The site on this bacterial enoyl-CoA hydratase posed a problem of mixed chemistry. Its helices offered greasy leucine, isoleucine and alanine side chains, while the neighbouring loops mixed further hydrophobic groups with lysine, arginine, histidine and asparagine. A binder had to cover the former without leaving the polar groups stripped of water and short of partners.

Target sequence: MMNVELNGKVAIITLDDGKANAMSPAFSRAVLDGLERAKAEAQAVLMVGRPGRFSAGFDLQVIAQGGEARTHMVELGVKMLYSLFTHPQPVVMACTGHALAGGAFILLTGDTRIGTKGDFKIGLNEVAIGMSLPDWGIALAQNRLSRRHITAATIQARIYDPEGAVDAGYLDEVCEADALLETALARAHALAELPQANYANMKTLMRRDAIEQIQQSMN

Starting minibinder, 93 residues: GGGDEDDEEFLEIFALTLGFDDDGYEELRRFRDENQPAAILEVFRLFMNWIYAGADLDALPPDKRRRYDALSDDQKEAFAALVEFWREMAARQ

All structures and binding outcomes described here came from computational prediction, and none was measured.

In the starting model, the binder's first helix supplied much of the interface. Its Glu12 formed a salt bridge with target Lys121, Ile13 rested against target Lys121 and Ile159, Leu16 lay against target His98, Leu100 and Lys121, and Thr17 hydrogen-bonded to target Asn125. Further along the binder, Phe20 and Asp22 engaged target Arg53, and Tyr52 met target Leu60 and Ile129. Each round made one or more replacements in the best binder so far, called the reference.

Round 1 tried L16T, and predicted binding went down sharply. Leucine had spanned target His98, Leu100 and Lys121, whereas the threonine variant could not be placed with confidence. A shorter, partly polar side chain probably covered this patch poorly, and threonine is also less comfortable in a helix.

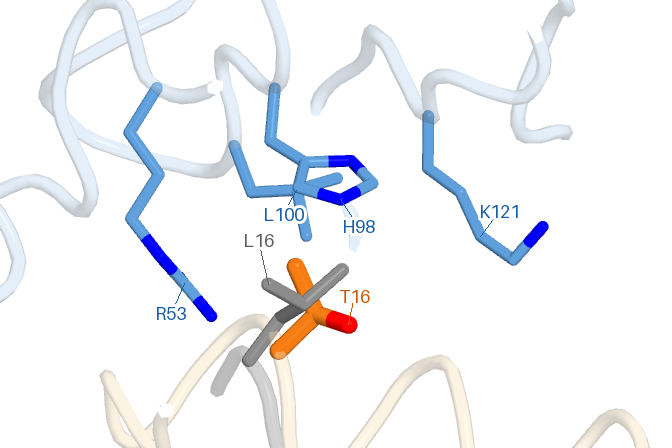
L16T beside target Arg53, His98, Leu100 and Lys121, with the old side chain gray, the new one orange and target residues blue. These views use one predicted model apiece and draw its polar contacts as dashes; some don't hold up in repeat predictions, and the text doesn't count them.

Round 2 combined E12Y, L16Y and F20P, and the variant's modelled binding fell far below that of the reference. No reliable pose emerged. The replacements removed the charge paired with target Lys121, put a bulky ring in place of binder Leu16, and constrained the loop backbone that had bonded to target Arg53. Any of these could have contributed.

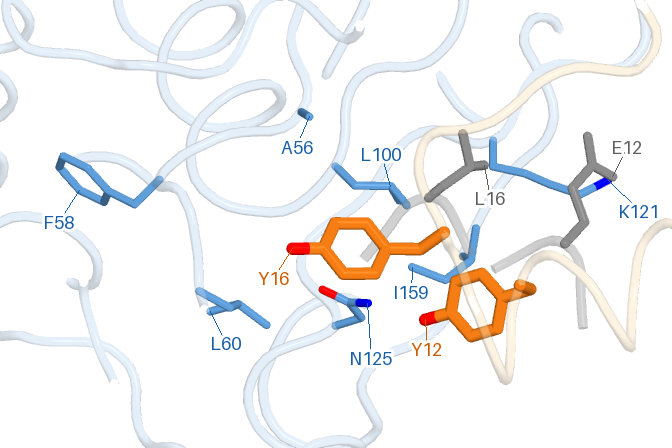
L16Y and E12Y, with the variant laid onto the earlier pose, near target Leu60, Leu100, Lys121, Asn125 and Ile159.

With D21L in round 3, the computed grip on the target loosened greatly. Binder Asp21, in the loop after the first helix, had only grazed target Lys19 and Arg53, yet the variant had no dependable placement. The aspartate may have complemented those positive charges at a distance or helped shape the loop.

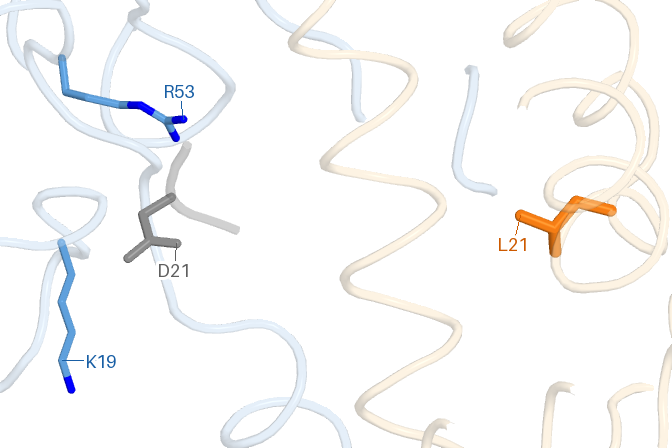
D21L, with the variant laid onto the earlier pose, beside target Lys19 and Arg53.

Round 4 tested D21E, and the predicted interaction suffered, though less than with leucine. The pose was again uncertain. Glutamate preserved the negative charge, so charge alone appeared insufficient near target Lys19 and Arg53; aspartate's shorter reach or its suitability for turns probably mattered too.

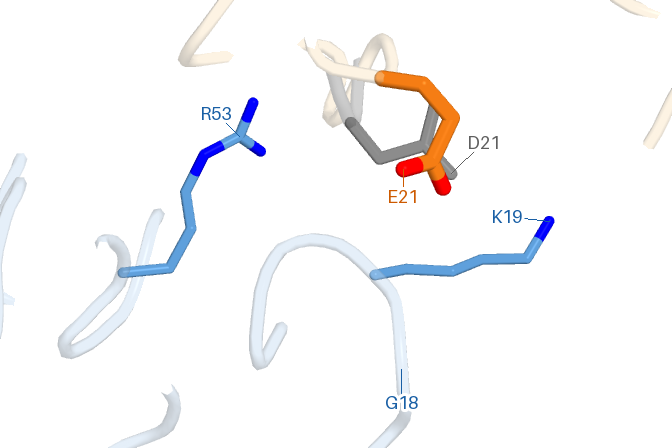
D21E beside target Gly18, Lys19 and Arg53.

In round 5, I13L was expected to weaken the complex. Binder Ile13 had leaned on target Lys121 and Ile159, and its isomer yielded no trustworthy pose. Since size and hydrophobicity hardly changed, the position of the side-chain branch seemed to matter to the fit.

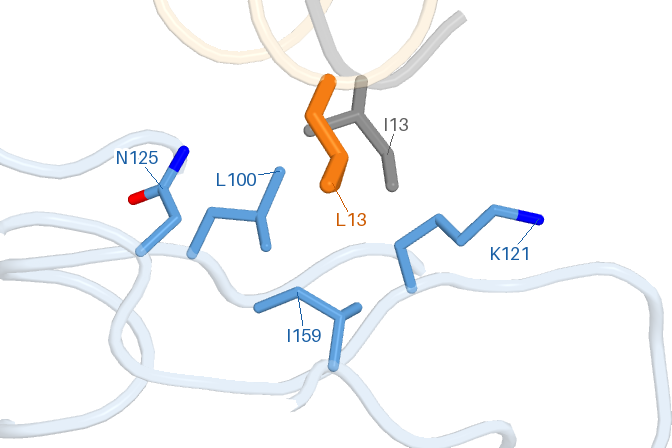
I13L among target Leu100, Lys121, Asn125 and Ile159.

Round 6 introduced L16F, and computed binding went down. The leucine's packing against target His98, Leu100 and Lys121 gave way to an uncertain placement. Phenylalanine is also hydrophobic, which suggested that its broad, rigid ring was the difficulty.

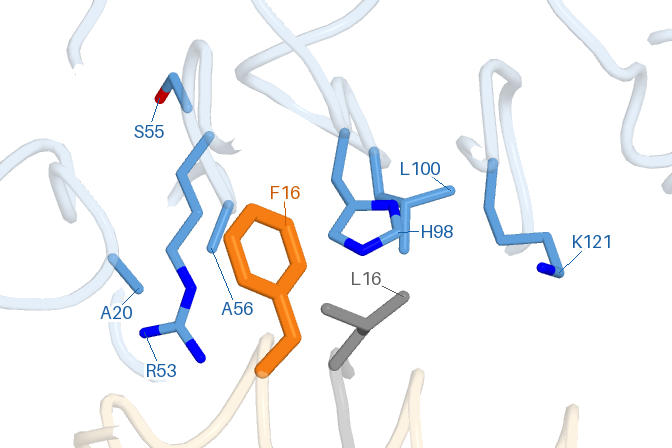
L16F near target Arg53, Ala56, His98, Leu100 and Lys121.

The F20Q variant of round 7 underperformed the reference in predicted binding, so the starting design remained in place. Binder Phe20 had bonded to target Arg53 through its backbone, which glutamine could in principle also do, but the variant was not reliably positioned. The ring may have supported the loop from within the binder.

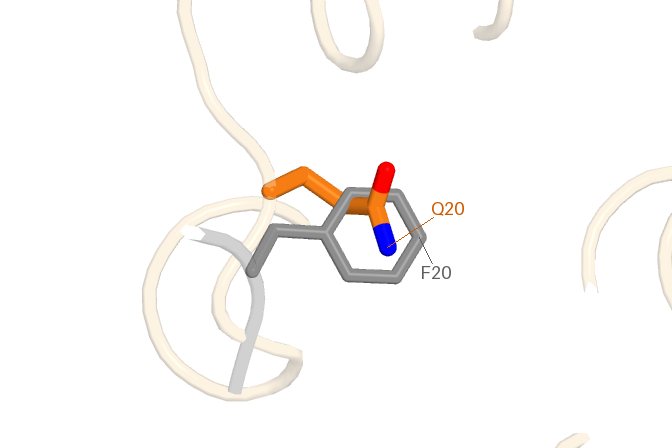
F20Q, with no target residue close enough to be drawn.

Round 8 made the replacement R32Y, and the modelled grip tightened greatly. Neither residue at this second-helix position held a steady contact with the target, but the pose shifted. Binder Ile13 now met target Asn125, binder Arg45 hydrogen-bonded to the backbone of target Ala128, and binder Met48 settled against target Leu60, while binder Tyr52 left target Ile129. The effect was presumably indirect, perhaps through the arrangement of the binder's helices. This variant became the reference.

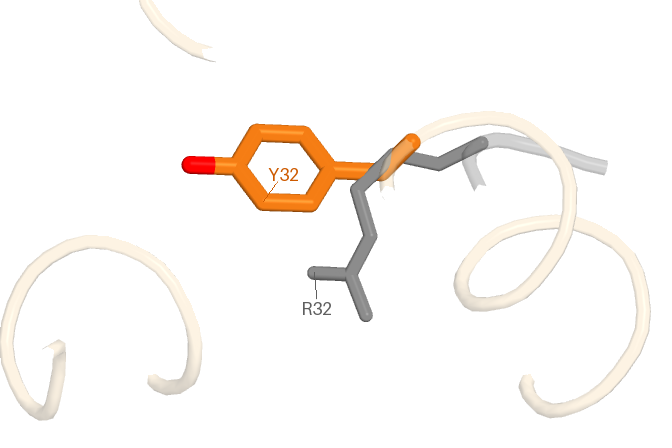
R32Y, with the old binder laid onto the new pose and no target residue near enough to draw.

With F44M in round 9, the predicted interaction benefited. This third-helix position had no lasting contact with the target before or after, and the hydrogen bond from binder Thr17 to target Asn125 disappeared. The contacts therefore did not explain the gain. Met44 was carried forward.

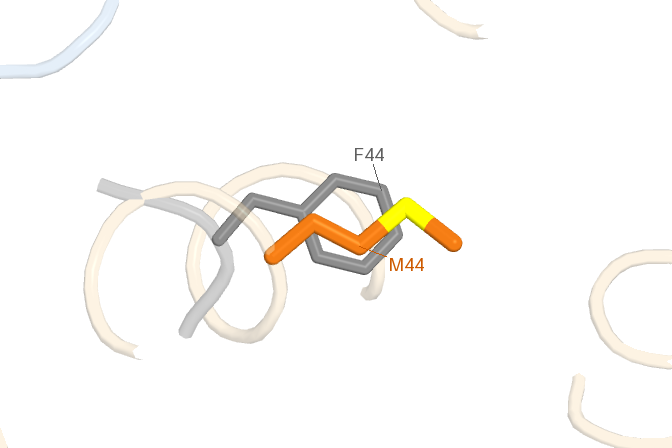
F44M, with no target residue within drawing range.

Round 10 brought together I40T, L41I and A90N, which were expected to strengthen the complex. Binder positions 40 and 41, where a loop entered the third helix, had no steady target contact in either form. In the fifth helix, Ala90 had merely brushed target Gln61, and the longer, polar asparagine rested against it. That contact may have helped, but no variant separated the replacements. All three passed into the new reference.

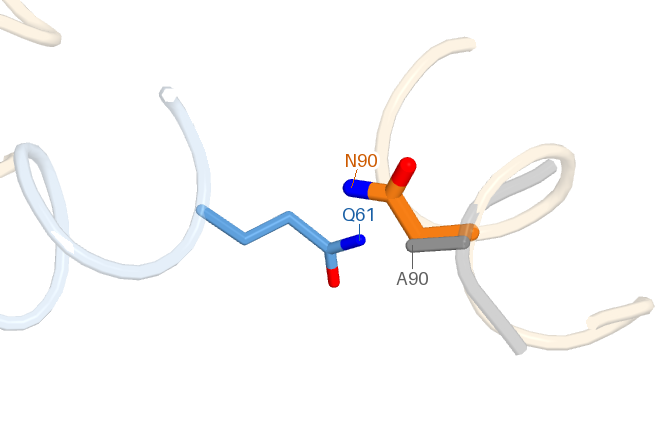
A90N beside target Gln61.

Round 11 applied M44L, D73P and N90R, and predicted binding dropped steeply. Binder Arg90 scarcely reached target Gln61, and positions 44 and 73 still lacked steady target contacts. The pose moved, breaking the hydrogen bonds from binder Arg45 and Asn49 to the backbone of target Ala128 and Ile129, and parting binder Ile51 from target Ile63. Proline in the fifth helix, altered internal packing or the long arginine could each have been responsible.

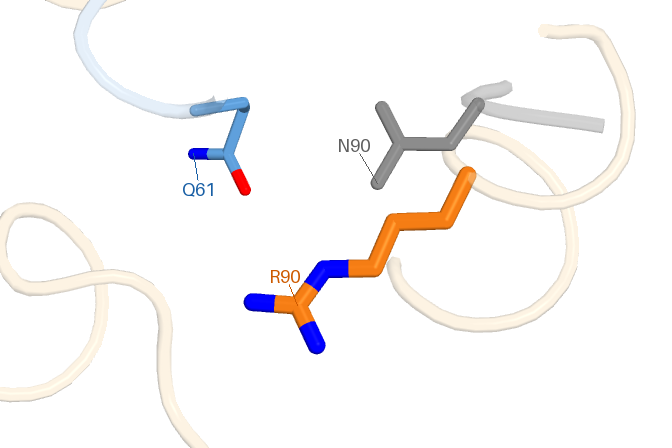
N90R beside target Gln61, with the old binder laid onto the new pose.

In round 12, the R45K variant's computed binding roughly paralleled that of the reference. Like arginine, lysine hydrogen-bonded to the backbone of target Ala128 and lay along target Ile129. A long aliphatic stem ending in a hydrogen-bond donor seemed sufficient. With no clear gain, the binder kept Arg45.

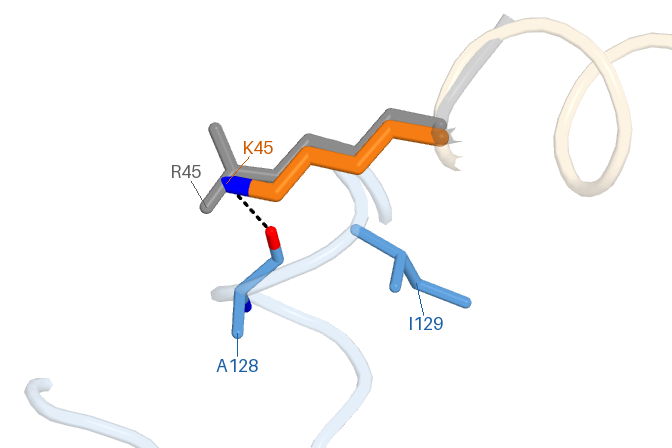
R45K against target Ala128 and Ile129.

Round 13 tried G19D, and the predicted grip loosened severely. Binder Gly19 had made only glancing contact with target Ala20 and Arg53, and the variant had no convincing pose. Although an acid might seem suited to a nearby arginine, this loop position probably needed glycine's small size or its unusual backbone freedom.

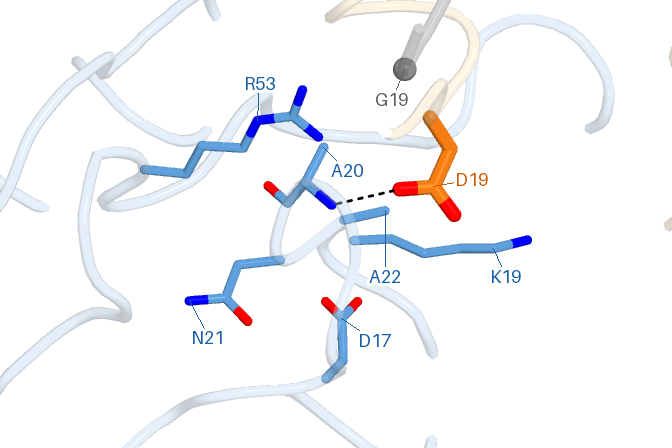
G19D near target Asp17, Lys19, Ala20 and Arg53.

With L16I in round 14, the modelled interaction was essentially unaffected. Isoleucine preserved the packing against target His98, Leu100 and Lys121 and added a backbone hydrogen bond to target Arg53, without an evident advantage. Set beside threonine and phenylalanine, which had been tried on the starting design, it suggested a preference for a medium-sized aliphatic group. Binder Leu16 stayed.

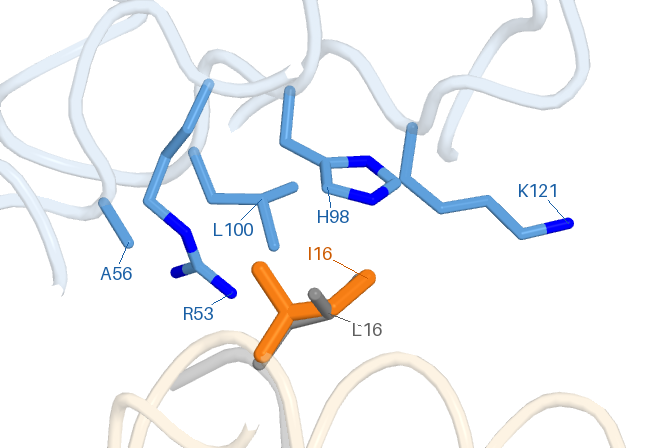
L16I among target Arg53, Ala56, His98, Leu100 and Lys121.

In round 15, Q75E was expected to leave the complex about as it was. Neither the amide nor the acid at this fifth-helix position engaged the target consistently, so the added charge apparently had little to act on. The replacement was not retained.

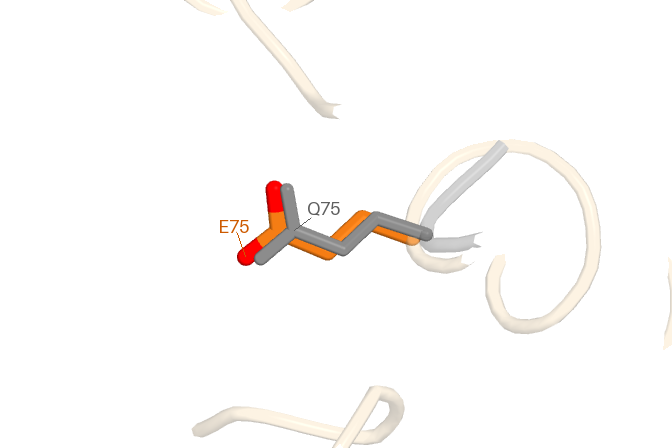
Q75E, with no target residue close enough to appear.

Round 16 tested Y52W, and computed binding went down by a wide margin. In the reference, binder Tyr52 nestled against target Leu60, Ile63 and Met131 and made a backbone hydrogen bond with target Arg70. Tryptophan instead met target Leu60 and Ile129. Binder Arg45 and Asn49 lost their bonds to the target backbone, and binder Ile51 lost target Ile63. New contacts from binder Ile13 and Leu18 to target Lys121 and Leu60, respectively, did not compensate. The larger ring probably kept the third helix from seating closely.

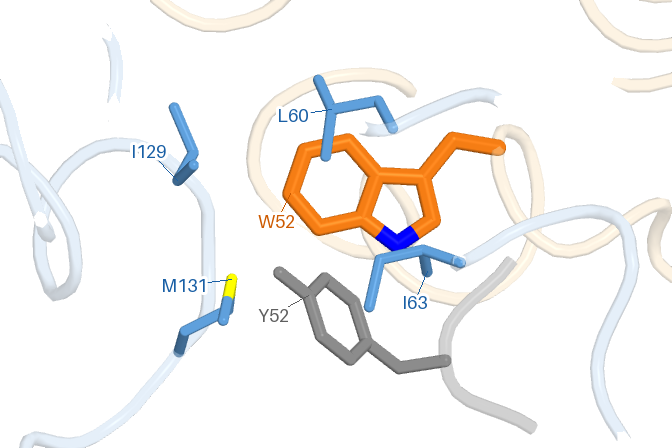
Y52W among target Leu60, Ile63, Ile129 and Met131, with the old binder laid onto the new pose.

The M48F variant of round 17 ran about level with the reference in predicted binding. Both side chains bridged target Leu60 and Ile129, suggesting that this hydrophobic surface accepted either a flexible chain or a flat ring. The reference kept Met48.

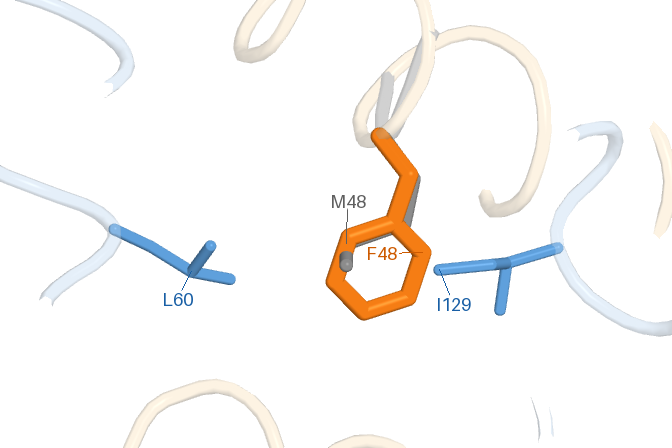
M48F against target Leu60 and Ile129.

Round 18 combined I13H, L18F and R45V, and the modelled grip loosened. Binder His13 gained hydrogen bonding to target Asn125 and contact with target Ala128 but gave up target Ile159, while binder Phe18 pressed on target Leu60, which leucine had only skimmed. Binder Val45 touched target Gly130 in place of arginine's hold on target Ala128 and Ile129. Although binder Thr17 picked up target Ile129, the links from binder Glu12, Leu16 and Phe20 to target Lys121, His98 and Arg53, respectively, were lost. The losses apparently outweighed the gains, though no single replacement could be blamed, and none was kept.

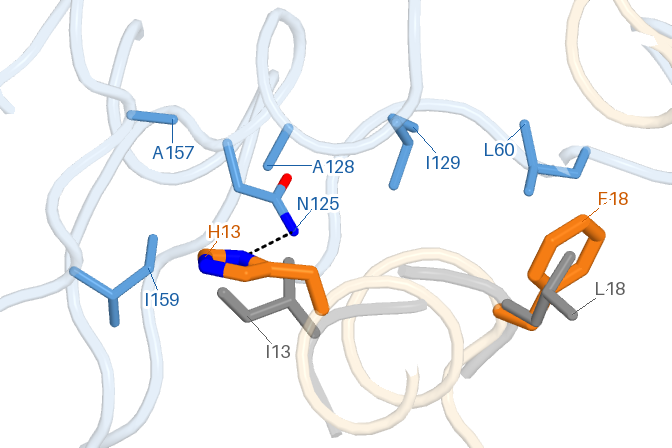
I13H and L18F near target Leu60, Asn125, Ala128, Ile129 and Ile159, with the old binder laid onto the new pose.

The best design overall was the reference established in round 10, carrying R32Y, I40T, L41I, F44M and A90N. Its predicted binding was far better than that of the start, and its interface was modelled with confidence.

Final sequence: GGGDEDDEEFLEIFALTLGFDDDGYEELRRFYDENQPAATIEVMRLFMNWIYAGADLDALPPDKRRRYDALSDDQKEAFAALVEFWREMNARQ

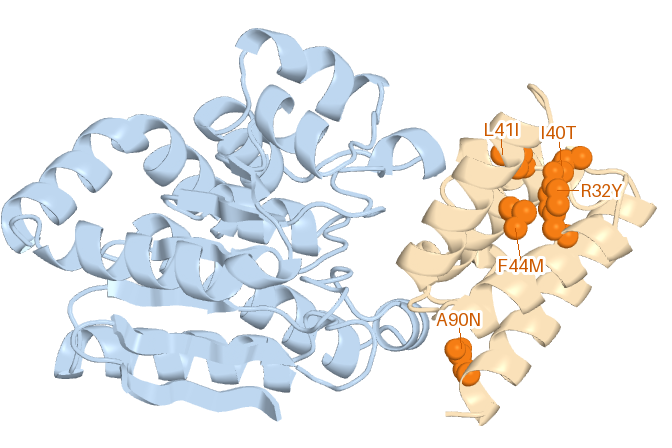
The whole final complex, with the target pale blue, the binder pale orange and side chains that differ from the start as orange spheres.

Taken together, the predictions favored a binder that combined well-fitted hydrophobic packing with polar anchors. On the binder's first helix, that meant an acid at position 12 for target Lys121, isoleucine at 13 for target Asn125 and Ile159, and leucine or isoleucine at 16 for target His98, Leu100 and Lys121. Binder Thr17 again bonded to target Asn125 in the final model. The following binder loop, beside target Arg53, fared best with Gly19, Phe20 and Asp21 intact.

On the third helix, the predictions favored arginine or lysine at 45, which together with binder Asn49 held the backbone of target Ala128 and Ile129. Methionine or phenylalanine at 48, with binder Ile51 and Tyr52, covered the hydrophobic surface around target Leu60, Ile63, Ile129 and Met131. Binder Ala55, Trp86 and Asn90 extended the interface around target Gln61 and Ala64. Binder positions 17, 49, 51, 55 and 86 were never varied, so their preferences remained untested.

Tyr32 and Met44 improved predicted binding without steady target contacts, so the binder's supporting positions also deserved attention. The changes to avoid, by these predictions, were a small polar or aromatic residue at 16, leucine at 13, tryptophan at 52 and every replacement tried in the loop from 19 to 21. Variants that surrendered the hydrogen bond to the backbone of target Ala128 were consistently predicted to bind worse, even when they gained packing elsewhere.